# A nanobody interface with a bacterial DUF3579 domain-containing protein

The target is a bacterial DUF3579 domain-containing protein, with the sequence: MHFRYLIESVTKSGARFRPSDWIDRLASWDATFDLHRLVFSDRLHPASLDGQKVLAIEPELQTQNPAMFDSVLQFVERNNLKIHIQYDDGRLEDYVPPSASVDTQADI

The starting nanobody, numbered sequentially along its chain, is: QVQLVETGGGLVQPGGSLKLSCAASGSVSGIIDMGWYRQAPGKQRELVATMYSNGATISEDSVKGRFTISRDNAKNTVYLQMNSLKPEDTAVYYCNALVLYGDLRDYWGQGTQVTVSS

In silico complex, binder last:
């Protein structure tokens, strides 16, 4: 089943993270342009969830640019942002970032 | 940690031109975009133009056709060419970079004064 990650501009505690312009700016990292316009990639792009702007990450980003994928997920974890897995049928699940689940040696 | 150094400000007559320069140093590999903001006395800081890492640009409507942002990738430097300057362009101009290095953070230069006056 195909899925994507959706990252909200809201922390898990419900606080607004920052002005919503960070989503377009971060998505531009993997974008191209055509005649002075950003063309966001299929891998990292703005999207909408319930009328709110969110950052979408397709699984292809992890395979094609693992460093960028890891950097974005680390940012999500450090700021405690709400992150979901959305399936093709629109169903959402909560996501625990990989760095949170494997970071057992942070004190070394 | 990114440091930004602006140069190129000054006093110019209406209709004149200036070119601002912003050189980035430090952890520059994480820079997502670089751009220019300005702040006139008693006003909020506002976006002027942004250069994204892929080379795309955006500009505020009031400066389109007069200001051009450009980049020298080898020097990690962005420029703002300002033509047909008006008294309304008088402000402190700040360089900004959005950087992803562990966290997503804006970095700012010290600002350079641009004064357009007869």
């Amino acid at each position: 089943m195909h899925f994507r990650y959706l990252i909200e501009s809201v922390t898990k505690s419900g606080a607004r993270f920052r002005p919503s312009d960070w989503i377009d700016r971060l998505a531009s990292w993997d974008a191209t342009f055509d005649l002075h316009r950003l063309v966001f990639s299929d891998r990292l792009h703005p999207a909408s969830l319930d009328g709110q702007k969110v950052l979408a990450i397709e699984p292809e980003l992890q395979t094609q640019n693992p460093a960028m994928f890891d950097s974005v997920l680390q940012f999500v974890e450090r700021n405690n942002l709400k992150i979901h897995i959305q399936y093709d049928d629109g169903r959402l699940e909560d996501y625990v970032p990989p760095s949170a689940s494997v970071d057992t040696q942070a004190d070394i | 940690q990114v440091q930004l150094v602006e140069t190129g400000g000054g006093l110019v007559q209406p209709g004149g031109s200036l070119k601002l320069s912003c050189a980035a140093s430090g952890s520059v590999s994480g820079i997502i975009d670089m751009g220019w903001y300005r702040q006139a006395p008693g006003k909020q800081r506002e976006l002027v133009a942004t250069m994204y890492s892929n080379g795309a640009t955006i500009s505020e409507d009031s400066v389109k056709g007069r200001f051009t942002i450009s980049r020298d990738n080898a020097k990690n430097t962005v420029y703002l060419q300002m033509n047909s300057l008006k008294p309304e362009d008088t402000a402190v101009y700040y360089c900004n970079a959005l950087v992803l290095y562990g966290d997503l953070r804006d970095y700012w230069g010290q600002g350079t004064q641009v004064t357009v006056s007869s």

All structures and binding effects described here come from computation rather than measurement.

## The CDR3 tip and CDR2

When Y101→D is introduced into the starting nanobody, predicted binding holds roughly steady. Neither tyrosine nor aspartate makes a lasting contact with the target from this CDR3 position, which may explain why the added charge matters so little. The starting design remains the template, the best design so far on which each mutant is built.

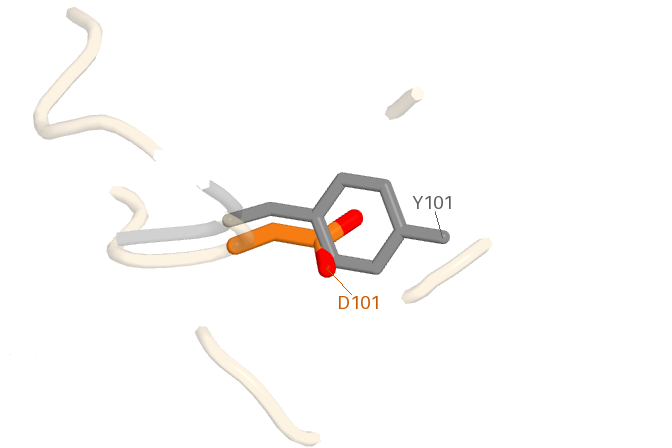
Y101→D, with no target residue near enough to draw; close-ups show old side chains in gray, new ones in orange and target residues in blue. Only one of the repeated predictions is pictured each time, with dashes for its possible hydrogen bonds; the text counts only contacts that most of the models share.

Pairing A56→G with Y101→D strengthens predicted binding greatly. In CDR2, A56 rests against the target's strand residues F33 and L38, whereas glycine only grazes F33; D101 again makes no stable contact. Since Y101→D is neutral alone, the gain probably comes from A56→G. Removing the methyl group may relieve crowding or let the loop adopt a more suitable backbone shape. This mutant becomes the template, carrying both substitutions forward.

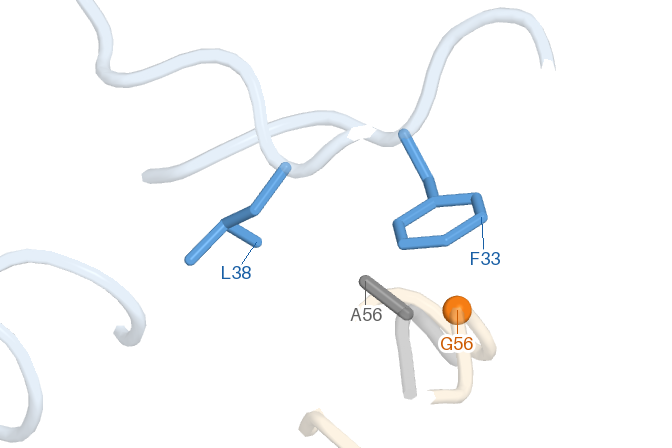
A56→G beside target residues F33 and L38.

## CDR3 against the target helices

Tested in silico, L100→S looks like a major loss for binding. The binder's L100 sits among the target's W29, S71, V72 and F75, a largely hydrophobic patch where two helices meet. The serine mutant cannot be placed on the target with confidence, plausibly because a small polar side chain leaves this patch uncovered.

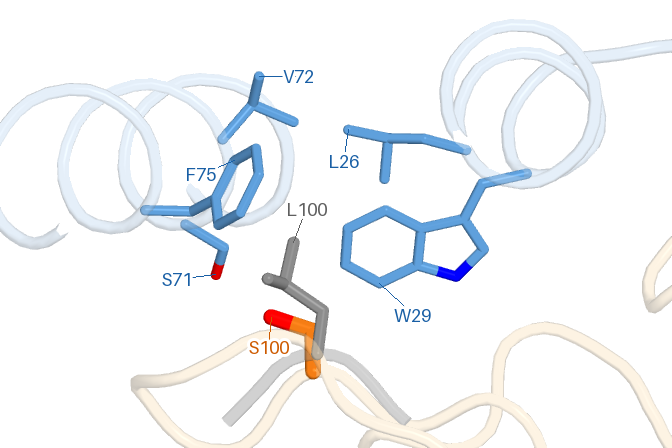
L100→S, overlaid on the earlier design's pose, with target residues L26, W29, S71, V72 and F75.

The L100→W change is predicted to hurt binding severely. Tryptophan offers ample nonpolar surface, yet leucine's fit against the target's W29 and F75 gives way to an uncertain binding mode. Together with the serine result, this suggests that the site selects for size and shape as well as hydrophobicity.

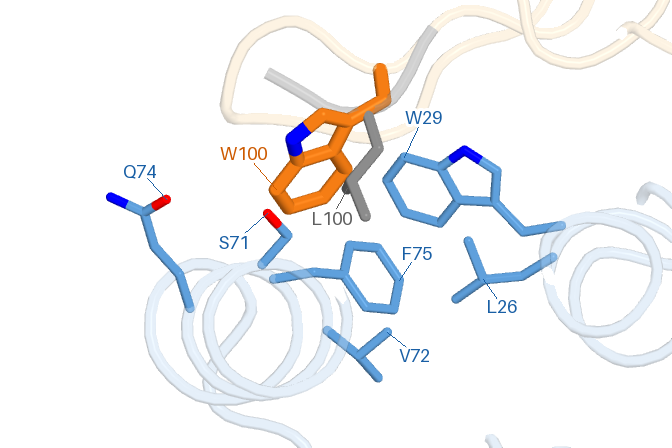
L100→W among target residues L26, W29, S71, V72, Q74 and F75.

## CDR2 and the flanks of the helical patch

The G56→M mutant, set against the template, is a much weaker binder in the model. Where glycine merely brushes the target's F33, methionine lies against A31, T32, F33 and L38, but the binder's N54 loses its packing against target T32. The longer side chain may gain its contacts at the expense of the loop's fit. Predicted binding thus falls from glycine to alanine or methionine even as contact at this position grows.

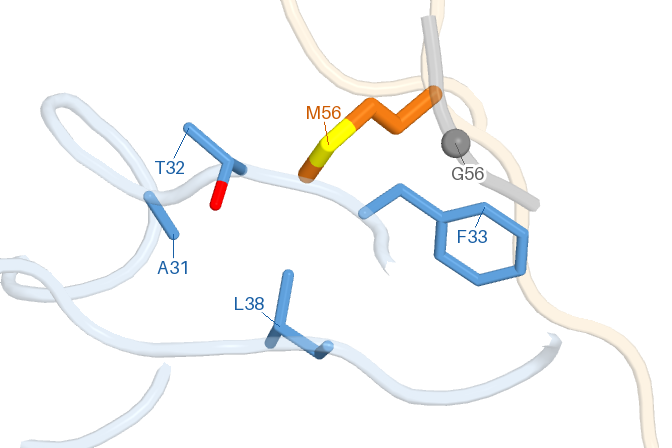
G56→M with target residues A31, T32, F33 and L38.

Together, T57→L and L104→I likely disfavor complex formation strongly. In the template, T57 of CDR2 only skims the target's F33, while L104 of CDR3 nestles against target W22 and F75 and hydrogen-bonds through its backbone to R18. No reliable arrangement emerges for the mutant. Isoleucine branches closer to the backbone and could spoil that fit, but the two substitutions cannot be separated here.

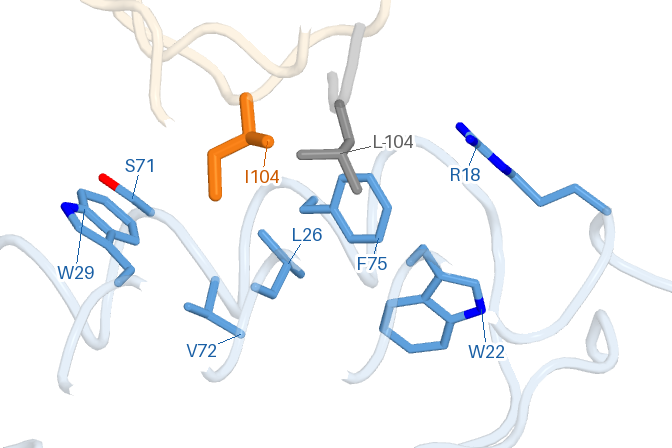
L104→I with target residues including R18, W22, L26 and F75.

When S53→V is introduced into CDR2, predicted binding stays about level. Serine lightly touches the target's S28 and W29, and valine settles against W29. A nonpolar group suits that aromatic ring, but the added contact brings no evident benefit, and the template keeps serine.

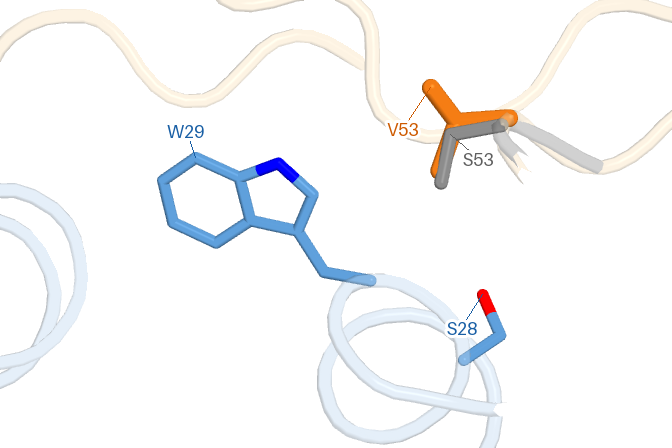
S53→V next to target residues S28 and W29.

The combined effect of G56→I and L104→H is to weaken predicted binding sharply. Isoleucine adds bulk where glycine sits lightly by the target's F33, and histidine puts a polar ring where leucine meets target W22 and F75. The mutant's position on the target is unresolved, and either substitution or both could be responsible.

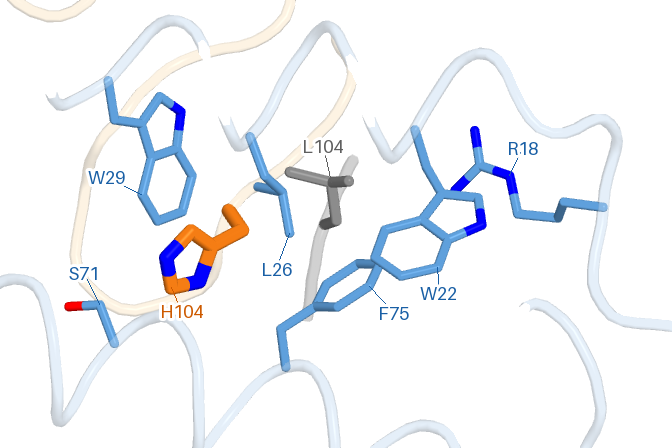
L104→H with target residues including R18, W22, L26 and F75.

Evaluated in silico, I58→A looks like a clear improvement in binding. Neither isoleucine nor alanine holds a persistent contact with the target from this CDR2 position, so the contacts do not explain the gain. An indirect effect on the neighboring loop is possible. A58 joins G56 and D101 in the template.

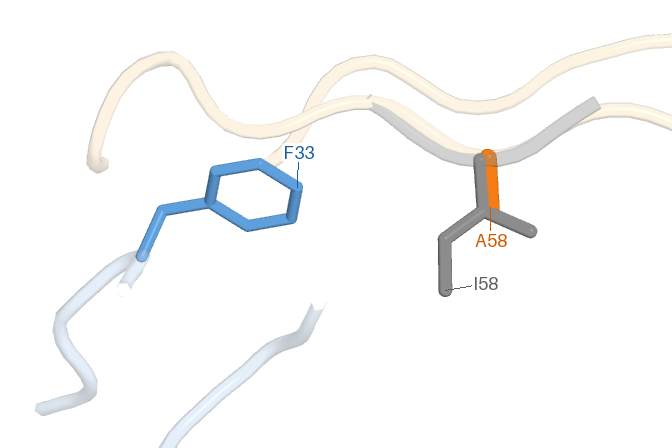
I58→A near target residue F33.

## CDR1 and CDR3 around the target's R25 and W29

The double change D33→Y and L98→I is predicted to hurt binding badly. Both binder positions engage the target's helical R25: D33 of CDR1 forms a salt bridge with it, and L98 of CDR3 lies against it. Tyrosine removes the complementary charge and isoleucine reshapes the adjacent packing. The mutant has no dependable modelled placement, and the contribution of each substitution is unknown.

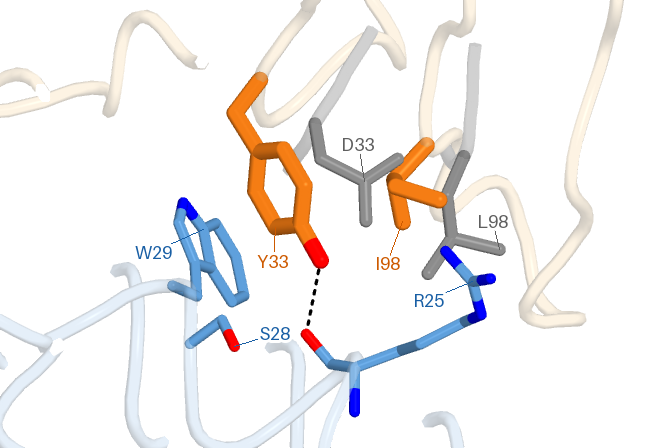
D33→Y and L98→I with target residues R25, S28 and W29.

The S29→T mutant is predicted to bind about as well as the template. In CDR1, serine makes only glancing contact with the target's W29, and threonine makes none that persists. The binder's N54 also stops packing against target A31, at little apparent cost. The position seems peripheral, and the substitution is not retained.

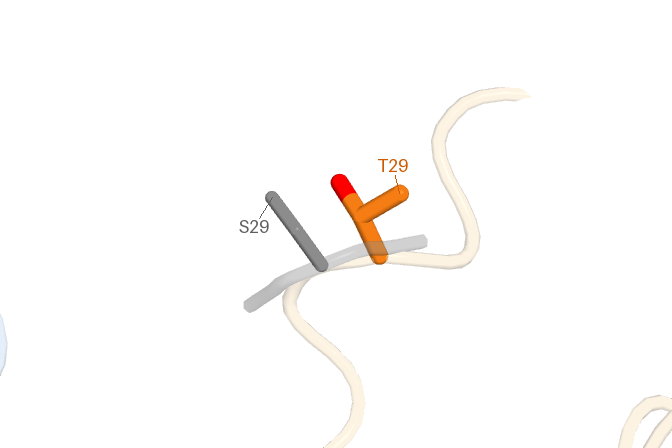
S29→T, with no target residue within drawing range.

In the model, D33→E with L100→N strongly disfavors complex formation. Glutamate keeps the charge that pairs with the target's R25 but extends its reach, while asparagine brings a polar amide to the patch formed by target W29, V72 and F75. The prediction does not settle on a binding mode. The serine mutant makes the loss of L100 a plausible cause, but the effect of glutamate alone remains unknown.

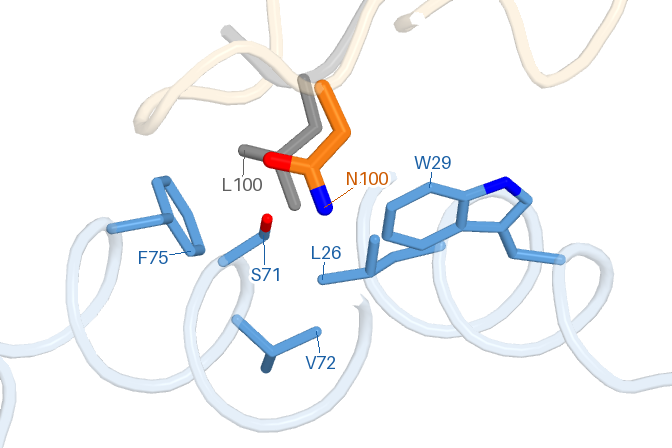
L100→N, superimposed on the earlier design's pose, with target residues L26, W29, S71, V72 and F75.

When L104→F is introduced into the template, predicted binding declines steeply. Leucine fits against the target's W22 and F75 with its backbone bonded to R18, whereas the phenylalanine mutant cannot be positioned reliably. This single substitution shows that the position matters in its own right. Since a larger ring, isoleucine and histidine all appear only in poorly ranked mutants, leucine's particular shape may be what the site needs.

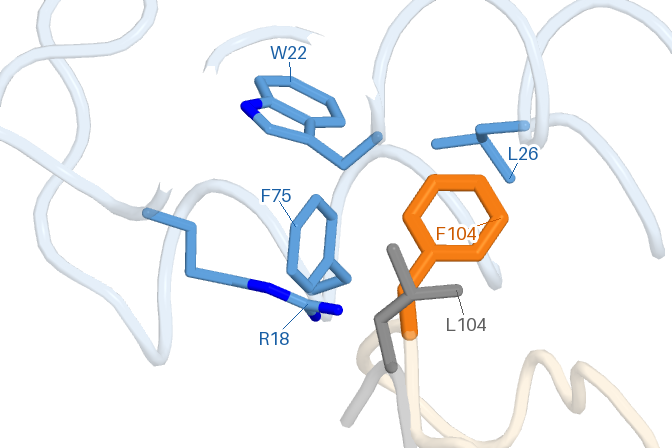
L104→F, laid over the earlier design's pose, with target residues R18, W22, L26 and F75.

What L98→W does to predicted binding is weaken it. Tryptophan, like leucine, lies against the target's R25, but the binder's N96 loses its hydrogen bond to that arginine and D106 loses its salt bridge. Binder Y52 also trades contact with target S28 for F33, and L104 gains contact with target L26. The bulky ring appears to disrupt the polar network around R25, a cost the new packing does not repay.

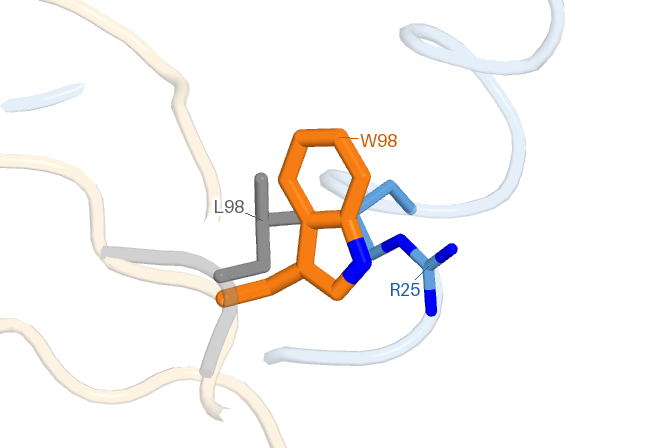
L98→W against target residue R25.

## The edges of the interface

Examined in silico, G102→W with D103→N looks like a setback for binding. In CDR3, glycine passes lightly by the target's helical Q74, F75 and R78, whereas tryptophan leans on R78. Asparagine preserves aspartate's hydrogen bond to target N79, but the binder's L100 loses contact with target V72. Added bulk may shift the loop, or the lost negative charge may matter near R78; this mutant cannot distinguish the two.

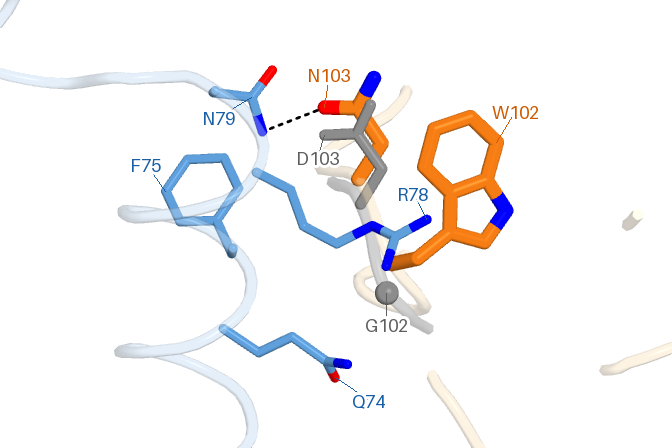
G102→W and D103→N with target residues Q74, F75, R78 and N79.

The Y52→N change in CDR2 hurts predicted binding greatly. Tyrosine rests on the target's S28 and L38, while asparagine instead hydrogen-bonds to the backbone of target S28 and A31. The binder's N54 loses its own bond to the A31 backbone and its packing against A31 and T32, although binder D103 gains a salt bridge with target R18. The new polar contacts seem a poor exchange for an aromatic ring that covers L38 and may help position N54.

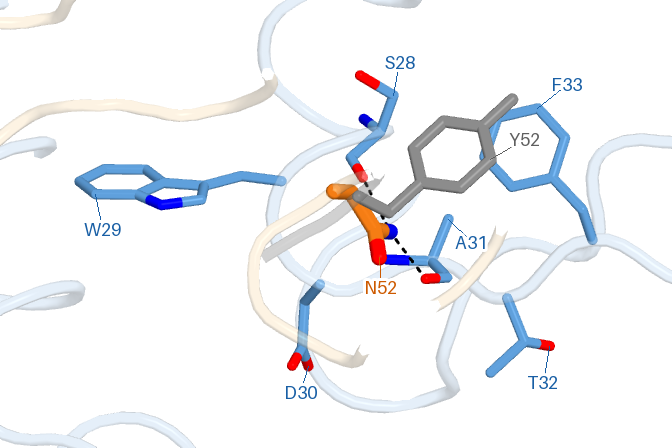
Y52→N, with the old binder overlaid on the new pose, beside target residues including S28, A31, T32 and F33.

The I31→G mutant, compared with the template, is predicted to be a far weaker binder. Both residues make only slight contact with the target's W29 from CDR1, yet the nanobody shifts on the target. Binder I32 loses its packing against target L26 and W29, and N54 loses its bond to the target's A31 backbone. In the new arrangement, binder D33 meets target W29 and the R25 backbone, and binder Y37 reaches target D21. Isoleucine may therefore act mainly by supporting the shape of CDR1.

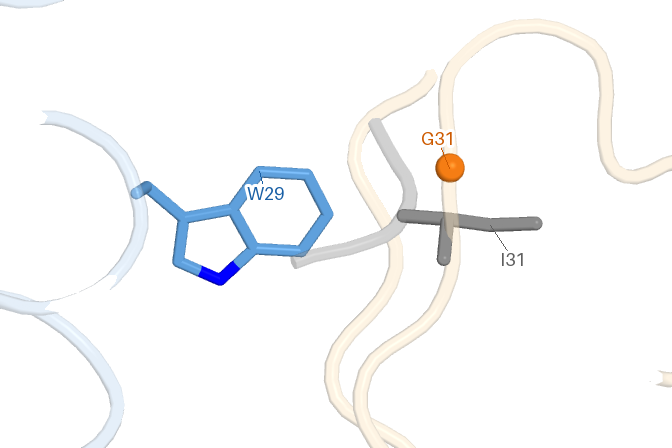
I31→G near target residue W29.

I31→K likely disfavors complex formation to a large degree. Lysine engages the target's W29 more than isoleucine does, lying against it and hydrogen-bonding to its backbone. However, the nanobody again moves, giving up the same I32 and N54 contacts while its Y37 bonds to target D21 and R25. Direct contact from position 31 appears less valuable than keeping its neighbors seated.

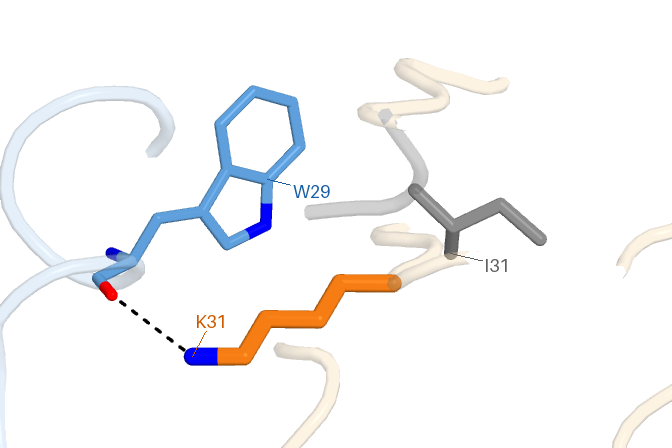
I31→K beside target residue W29.

When I31→W is introduced, predicted binding declines, though less than with glycine or lysine. Tryptophan, like isoleucine, scarcely reaches the target's W29, and the contacts offer no explanation. A large hydrophobic residue may reproduce part of isoleucine's proposed supporting role.

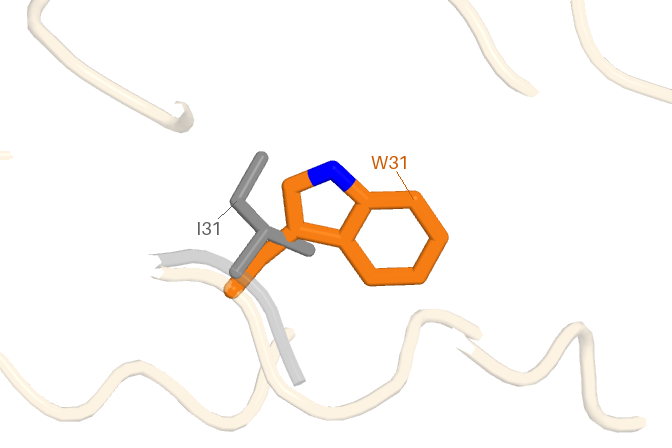
I31→W, with no target residue close enough to be shown.

## What the target asks of a binder

The best design overall carries A56→G, I58→A and Y101→D. It is predicted to bind far better than the starting nanobody, and its modelled interface is of moderate confidence.

Its sequence is: QVQLVETGGGLVQPGGSLKLSCAASGSVSGIIDMGWYRQAPGKQRELVATMYSNGGTASEDSVKGRFTISRDNAKNTVYLQMNSLKPEDTAVYYCNALVLDGDLRDYWGQGTQVTVSS

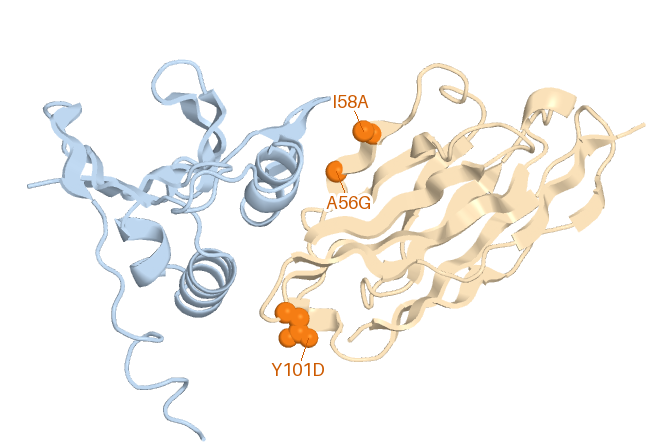
The final complex, with the target in pale blue, the binder in pale orange and side chains that differ from the start as orange spheres.

The predictions favor medium-sized aliphatic residues on the target's helices: binder L100 against target W29, S71, V72 and F75, and binder L104 against target W22 and F75. Binder I32 adds hydrophobic contact with target L26 and W29, and seems to depend on isoleucine at position 31. The target's R25 is best served in these models by the acidic D33 and D106, the hydrogen-bonding N96 and the moderate bulk of L98. Binder D103 provides a further hydrogen bond to target N79.

Toward the target's strands, the predictions favor an aromatic Y52, an N54 free to bond with the backbone of target A31 and T32, glycine at 56 and alanine at 58. Binder positions 29, 53 and 101 tolerate the substitutions tried. The models argue against aromatic rings at 98, 100 and 104, small polar residues at 52 and 100, added bulk at 56, and replacing I31. Above all, they disfavor new contacts that come at the cost of those already holding the loops in place.